# Side-chain changes in a minibinder against ApaG

The target is protein ApaG from Burkholderiales.

Target sequence: MSNPSFRVDVQVTYLPHESAPDDELWGFAYTITITNTGDIAAQLMGRHWVIDDSRGNHQEVKGLGVVGKQPYLQPGESFQYTSGTRIKSPIGSMQGCYFCIADDTTVFETVIPAFALKAEGEETARVLH

Starting binder sequence: SDEEVEEILDDMVRLSKMRKKWLKKALEEGDEEAWRKVREIYRETRRVVKRAGEIPLEKDGGI

The two are predicted to dock like this:
Amino acid sequence: MSNPSFRVDVQVTYLPHESAPDDELWGFAYTITITNTGDIAAQLMGRHWVIDDSRGNHQEVKGLGVVGKQPYLQPGESFQYTSGTRIKSPIGSMQGCYFCIADDTTVFETVIPAFALKAEGEETARVLH
Amino acid sequence: SDEEVEEILDDMVRLSKMRKKWLKKALEEGDEEAWRKVREIYRETRRVVKRAGEIPLEKDGGI
């Protein structure tokens, strides 16, 4: 029996040059590292993001792939990508999951623990669990 | 379409839950109907994955 598993590590950066506070927009880049920690090869098929700001705005996204790719990872392999978002407050959060399928057709969800989006000087948010 | 993508992802989740249920029953009880369900779920999962592979991936404009 296979034991499919991915681990997600996140680094967030506030982007002042992608922000317009006078227009209530704050931009962030997030860099995701996805590692196959299981014993079977698996493919990331899609994502579900939940984004909340501090002003009650709520946004959800479901889509196939990440950055136009559906990474296929052998045990121990990693895939890293950077993407971005803008929110309508200087503080918010992101969380979600990836939809994955192993070579034996086992579908599994990889949890993306909530991480903060904070518009602070040059401070970078720490990787969440 | 956005609706088709969401349907595919929802189907993947549903099939995963069904597989877990019926595989546990098949292994614990040896029930032939449970093994038939496991095989049906395997076939349906392959069809959903094929559908997903036929949809062009969007460029990621952020989220």

All structures and binding effects described here are computed predictions, not experimental observations.

## L to Y at position 57 and E to L at position 58

With these mutations in the binder's loop, affinity will probably fall below that of the parent, the best design so far. In the parent, L57 rests against target L64, G68, K69 and Q70, while E58 only grazes G68. The variant has no reliable modelled pose, so neither mutation can be singled out.

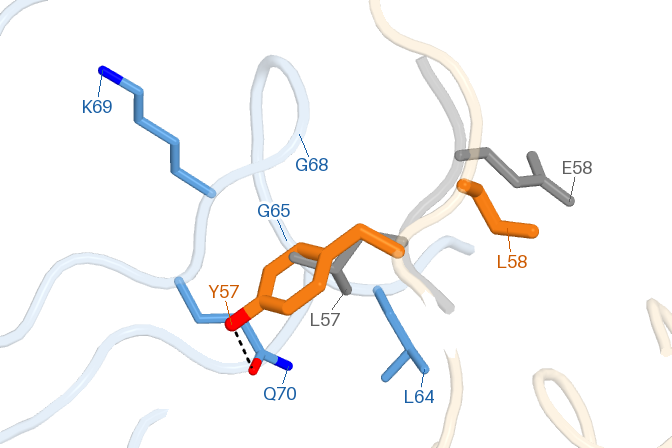
L to Y at position 57 and E to L at position 58, with old side chains gray, new ones orange, and target L64, G65, G68, K69 and Q70 blue. In every panel, a dashed line is a polar contact in that particular model; the description keeps to bonds found in a majority of the models.

## D to L at position 10 and I to W at position 63

Consider next this pair, which is predicted to hurt binding. Binder D10 forms a salt bridge with target K62, and I63 lies against target T85 while hydrogen bonding to G84, backbone to backbone. Leucine cannot keep the bridge and tryptophan may be too bulky, but the variant's placement is too uncertain to confirm either cause.

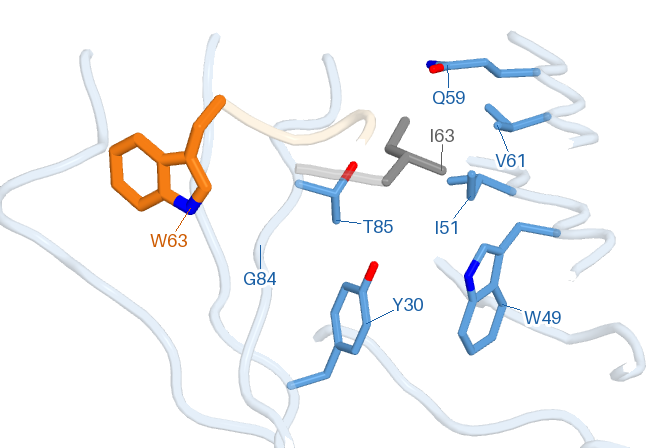
I to W at position 63, overlaid on the parent's pose near target W49, I51, V61, G84 and T85.

## L to M at position 9

This variant is expected to be a worse binder than the parent. L9, in the binder's first helix, sits against target G63, L64 and F99. Methionine yields no dependable pose; although also hydrophobic, it may fit this patch less well than branched leucine.

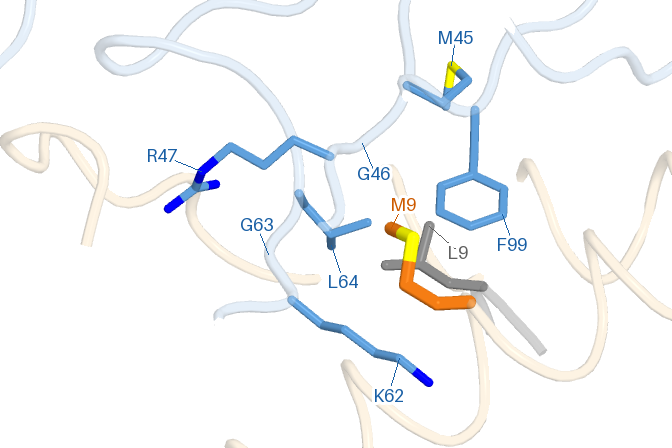
L to M at position 9, near target K62, G63, L64 and F99.

## R to T at position 46

This mutation in the second helix yields a binder predicted to grip the target about as firmly as the parent does. Arginine and threonine both merely brush target T105, which suggests that the charge contributes little. The parent is retained.

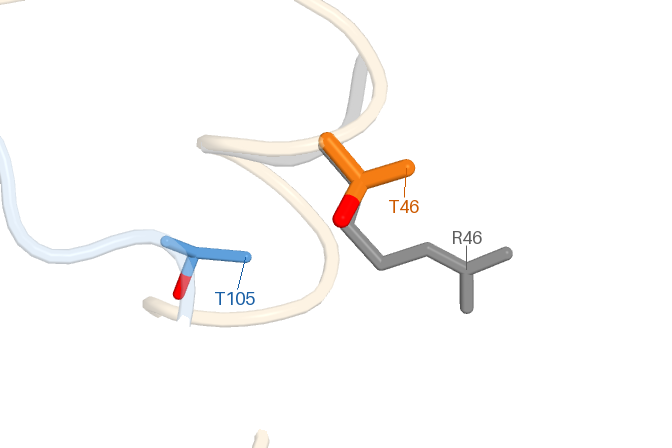
R to T at position 46, beside target T105.

## T to Y at position 45

If tyrosine replaces this threonine, affinity will probably decrease. Binder T45, in the second helix, lightly touches target I101, T105 and V107. An aromatic ring may lack room there, though the variant cannot be placed with confidence.

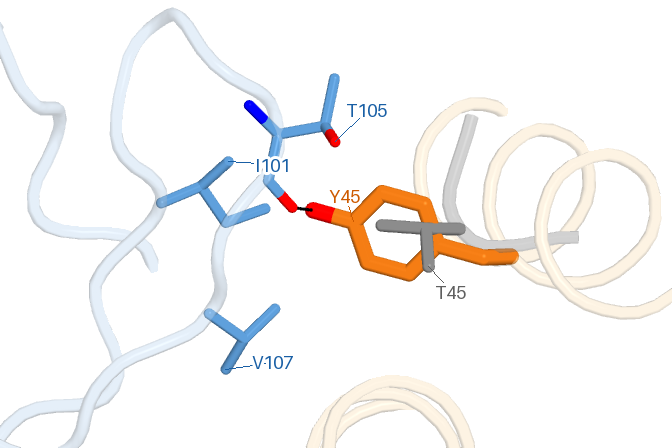
T to Y at position 45, with target I101, T105 and V107.

## R to N at position 19 and L to F at position 27

Take now these mutations in the first helix, which together are predicted to impair binding. Binder R19 hydrogen bonds to target T106, and L27 skims target M1. The shorter asparagine may not reach T106, but no trustworthy pose emerges, and the phenylalanine could also be responsible.

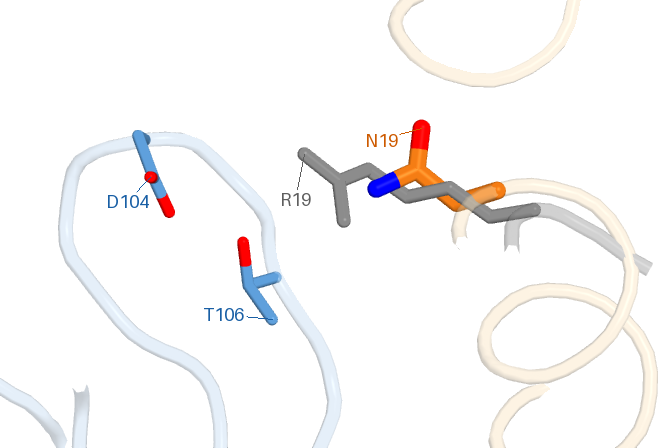
R to N at position 19, near target D104 and T106.

## A to W at position 52

The tryptophan variant is modelled as a far worse binder than the parent. A52, late in the binder's second helix, makes only glancing contact with target M45 and L64. Such a large replacement plausibly pushes the helix away, although its pose is unresolved.

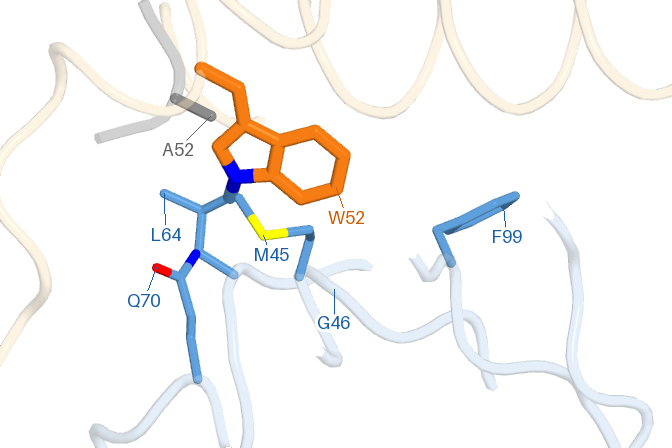
A to W at position 52, among target M45, G46, L64, Q70 and F99.

## I to P at position 63

Proline at the last position yields a binder predicted to hold the target far more firmly than the parent does. I63 touches target T85 and shares a backbone hydrogen bond with G84. P63 instead settles against target W49, I51 and V61, and its backbone hydrogen bonds to target R47. Nearby, binder E58 gains a backbone hydrogen bond with target G68, while binder D60 loses its bond to target S83.

Proline rings often pack well against aromatic residues, and their restricted backbone may help order the loop. This variant becomes the parent.

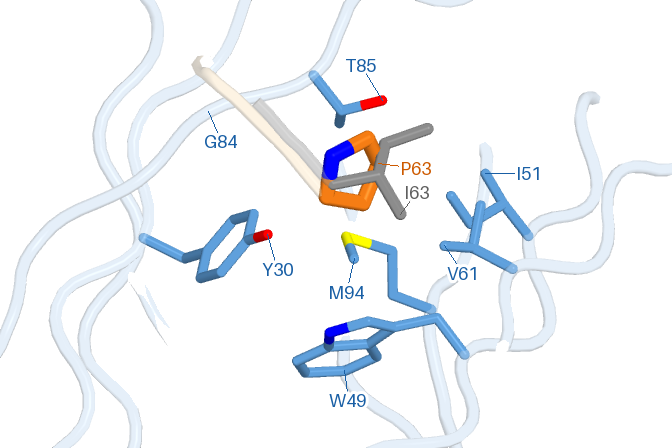
I to P at position 63, with target W49, I51, V61, G84 and T85.

## K to T at position 59

With threonine at this loop position, affinity will probably stay about the same. Binder K59 grazes target V67 and G68, and T59 grazes only G68. Neither seems to bear much of the interface, and the parent keeps its lysine.

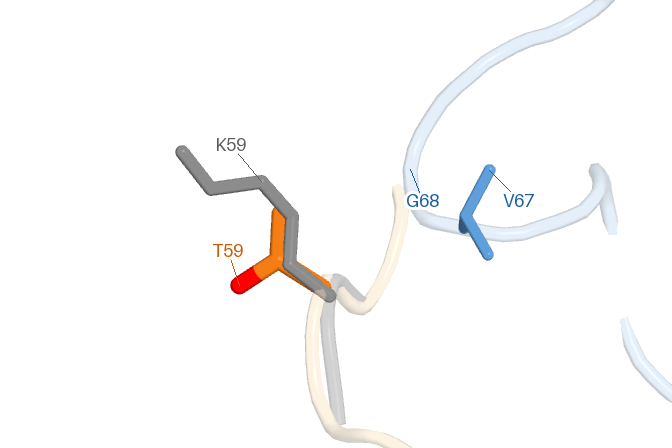
K to T at position 59, beside target V67 and G68.

## P to R at position 63

Consider arginine at the binder's end: it is predicted to hurt binding severely. R63 keeps the backbone bond to target R47 and the packing with I51 and V61, adding contact with target T85 and a hydrogen bond to Q59. However, it leaves target W49, and binder T45 loses its packing against target T105. The new polar contact apparently cannot replace the fit of proline against tryptophan.

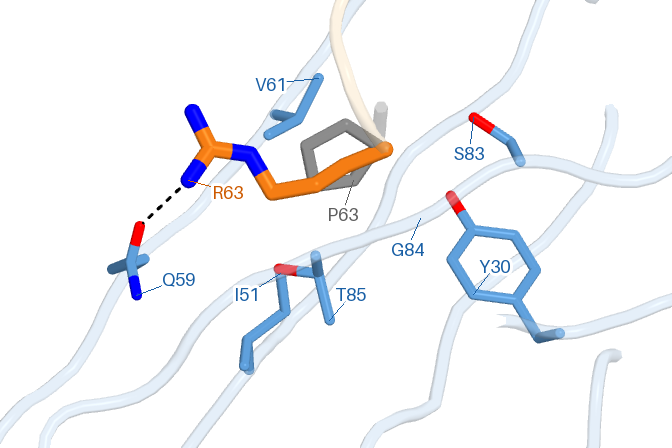
P to R at position 63, near target I51, Q59, V61 and T85.

## D to E at position 10 and L to E at position 57

This double variant is expected to bind less well than the parent. E10 keeps its charge but loses the salt bridge to target K62. E57 only brushes target L64 and G68, where leucine lies closely along the target loop, and binder E58 loses its backbone bond to G68. New packing elsewhere, including binder I8 against target L64, does not appear to compensate. Either mutation could account for the decline.

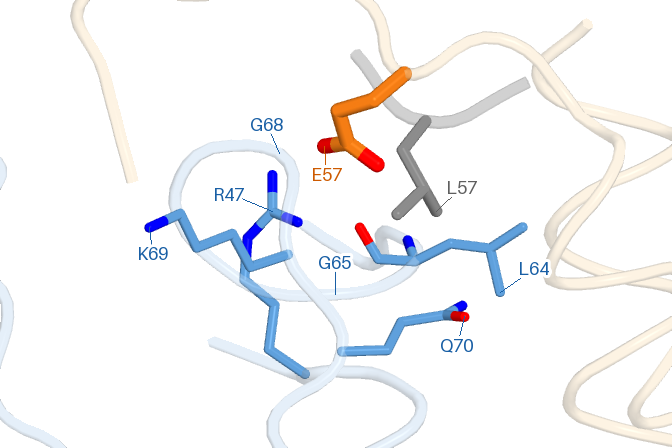
L to E at position 57, with target R47, L64, G68, K69 and Q70.

## K to D at position 59 and P to I at position 63

Together these mutations yield a binder with a far weaker predicted grip than the parent's. D59, like lysine, scarcely meets target V67 and G68. I63 returns to target G84 and T85 and retains I51 and V61, but gives up W49 and the bond to R47. Removing proline is the likelier cause, given the earlier comparison of isoleucine and proline alone.

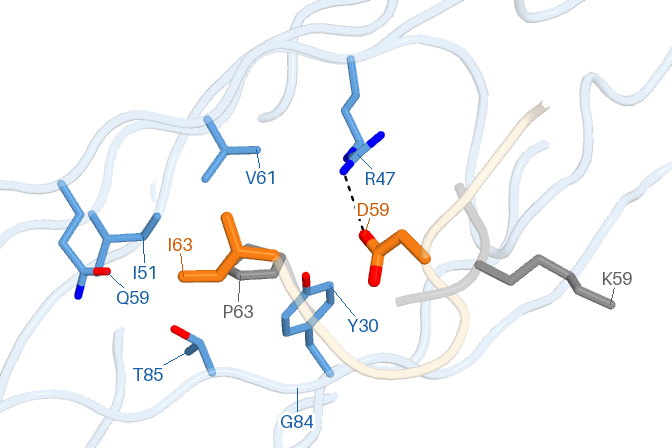
P to I at position 63 and K to D at position 59, with target R47, I51, V61, G84 and T85.

## V to N at position 13 and L to S at position 57

When both residues become polar, affinity will probably drop sharply. Binder V13 packs against target F99, whereas N13 only skims target V107. S57 keeps target G68 but loses L64, K69 and Q70. Binder M12 also parts from F99, the bridge from binder D10 to target K62 breaks, and binder R19 shifts from target T106 to D104 and T105. Lost hydrophobic packing is a reasonable explanation, though the share of each site is unknown.

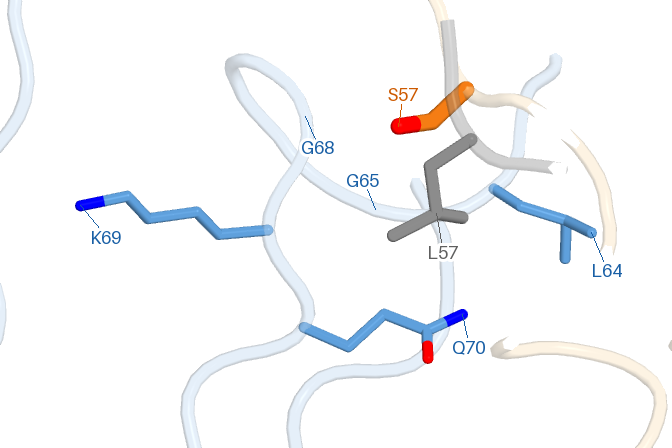
L to S at position 57, beside target L64, G68, K69 and Q70.

## E to L at position 6 and L to V at position 57

Turn to this pair, which is predicted to weaken binding greatly. Binder L6 still lies against target K62 but cannot form the salt bridge that glutamate makes. V57 retains target L64, G68 and Q70, exchanging K69 for G65. The missing charge pair and the shorter side chain may both matter, but the contacts do not fully explain so large an effect.

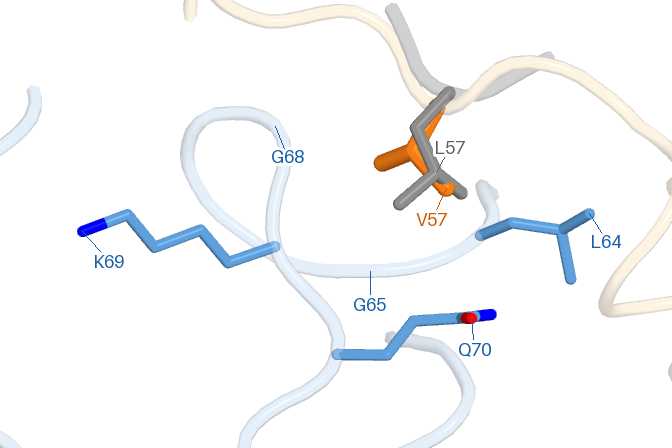
L to V at position 57, near target L64, G65, G68, K69 and Q70.

## G to K at position 53

The lysine variant is modelled as a far better binder than the parent. G53, at the end of the binder's second helix, has no lasting contact with the target. K53 hydrogen bonds to target Q43 and lies against M45, a pairing that suits lysine's polar tip and hydrocarbon stem. Binder V49 also gains M45, and binder A52 trades packing on target L64 for a backbone bond to Q70, while binder G62 loses a backbone bond to target S83.

Replacing glycine may additionally steady the helix. This variant becomes the parent.

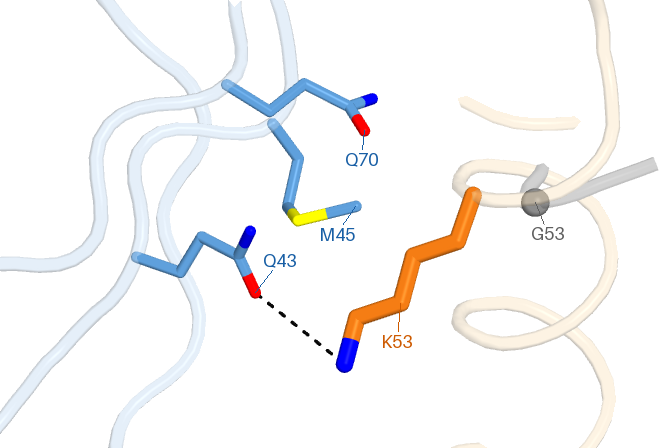
G to K at position 53, with target Q43, M45 and Q70.

## S to G at position 16 and Y to E at position 42

These mutations, one in each helix, yield a binder predicted to grip more firmly than the parent. S16 packs against target V107 and hydrogen bonds to its backbone, whereas G16 hardly reaches it. E42 rests on target T105, as tyrosine does. Binder R19 gains a bond to the backbone of target D104 and moves its packing from T106 to T105, while binder M12 loses target F99 and V107.

The repositioned arginine may help, but the contacts do not clearly explain the gain, and neither mutation is tested alone. Both are carried forward.

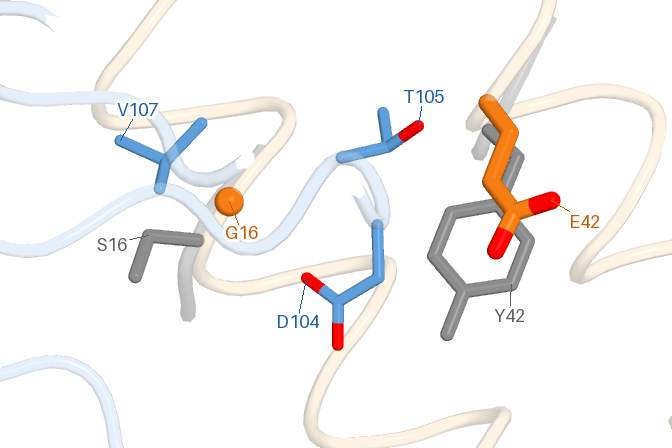
S to G at position 16 and Y to E at position 42, near target D104, T105 and V107.

## The final design

The best design overall carries G16, E42, K53 and P63, and is predicted to bind far better than the starting design, with a confidently modelled interface.

Final binder sequence: SDEEVEEILDDMVRLGKMRKKWLKKALEEGDEEAWRKVREIERETRRVVKRAKEIPLEKDGGP

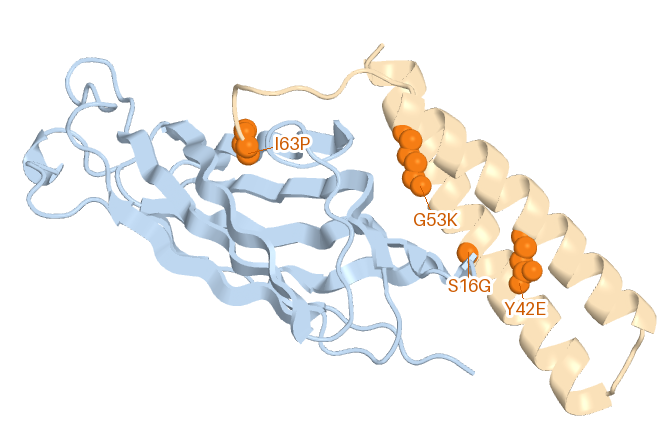
The final complex, with the target pale blue, the binder pale orange, and side chains that differ from the start as orange spheres.

## What ApaG wants from a binder

The predictions favor a hydrophobic core of contacts: binder V5, L9, M12, V13, V49 and I55 across target M45, L64, F99 and I101, with L57 on the adjoining target loop. Leucine is preferred to methionine at position 9. Every replacement of L57 fares worse, though always alongside another mutation. The same caveat applies to binder E6 and D10, the acidic residues beside target K62, and to binder R19, which reaches target D104 to T106.

The clearest predicted gains come from proline at position 63, against target W49, I51 and V61, and lysine at position 53, spanning target M45 and Q43. Binder G16 and E42 are supported only as a pair, and positions 46 and 59 tolerate threonine. The predictions argue against large aromatic residues at positions 45 and 52, against making positions 13 and 57 polar together, and against exchanging the terminal proline for isoleucine or arginine.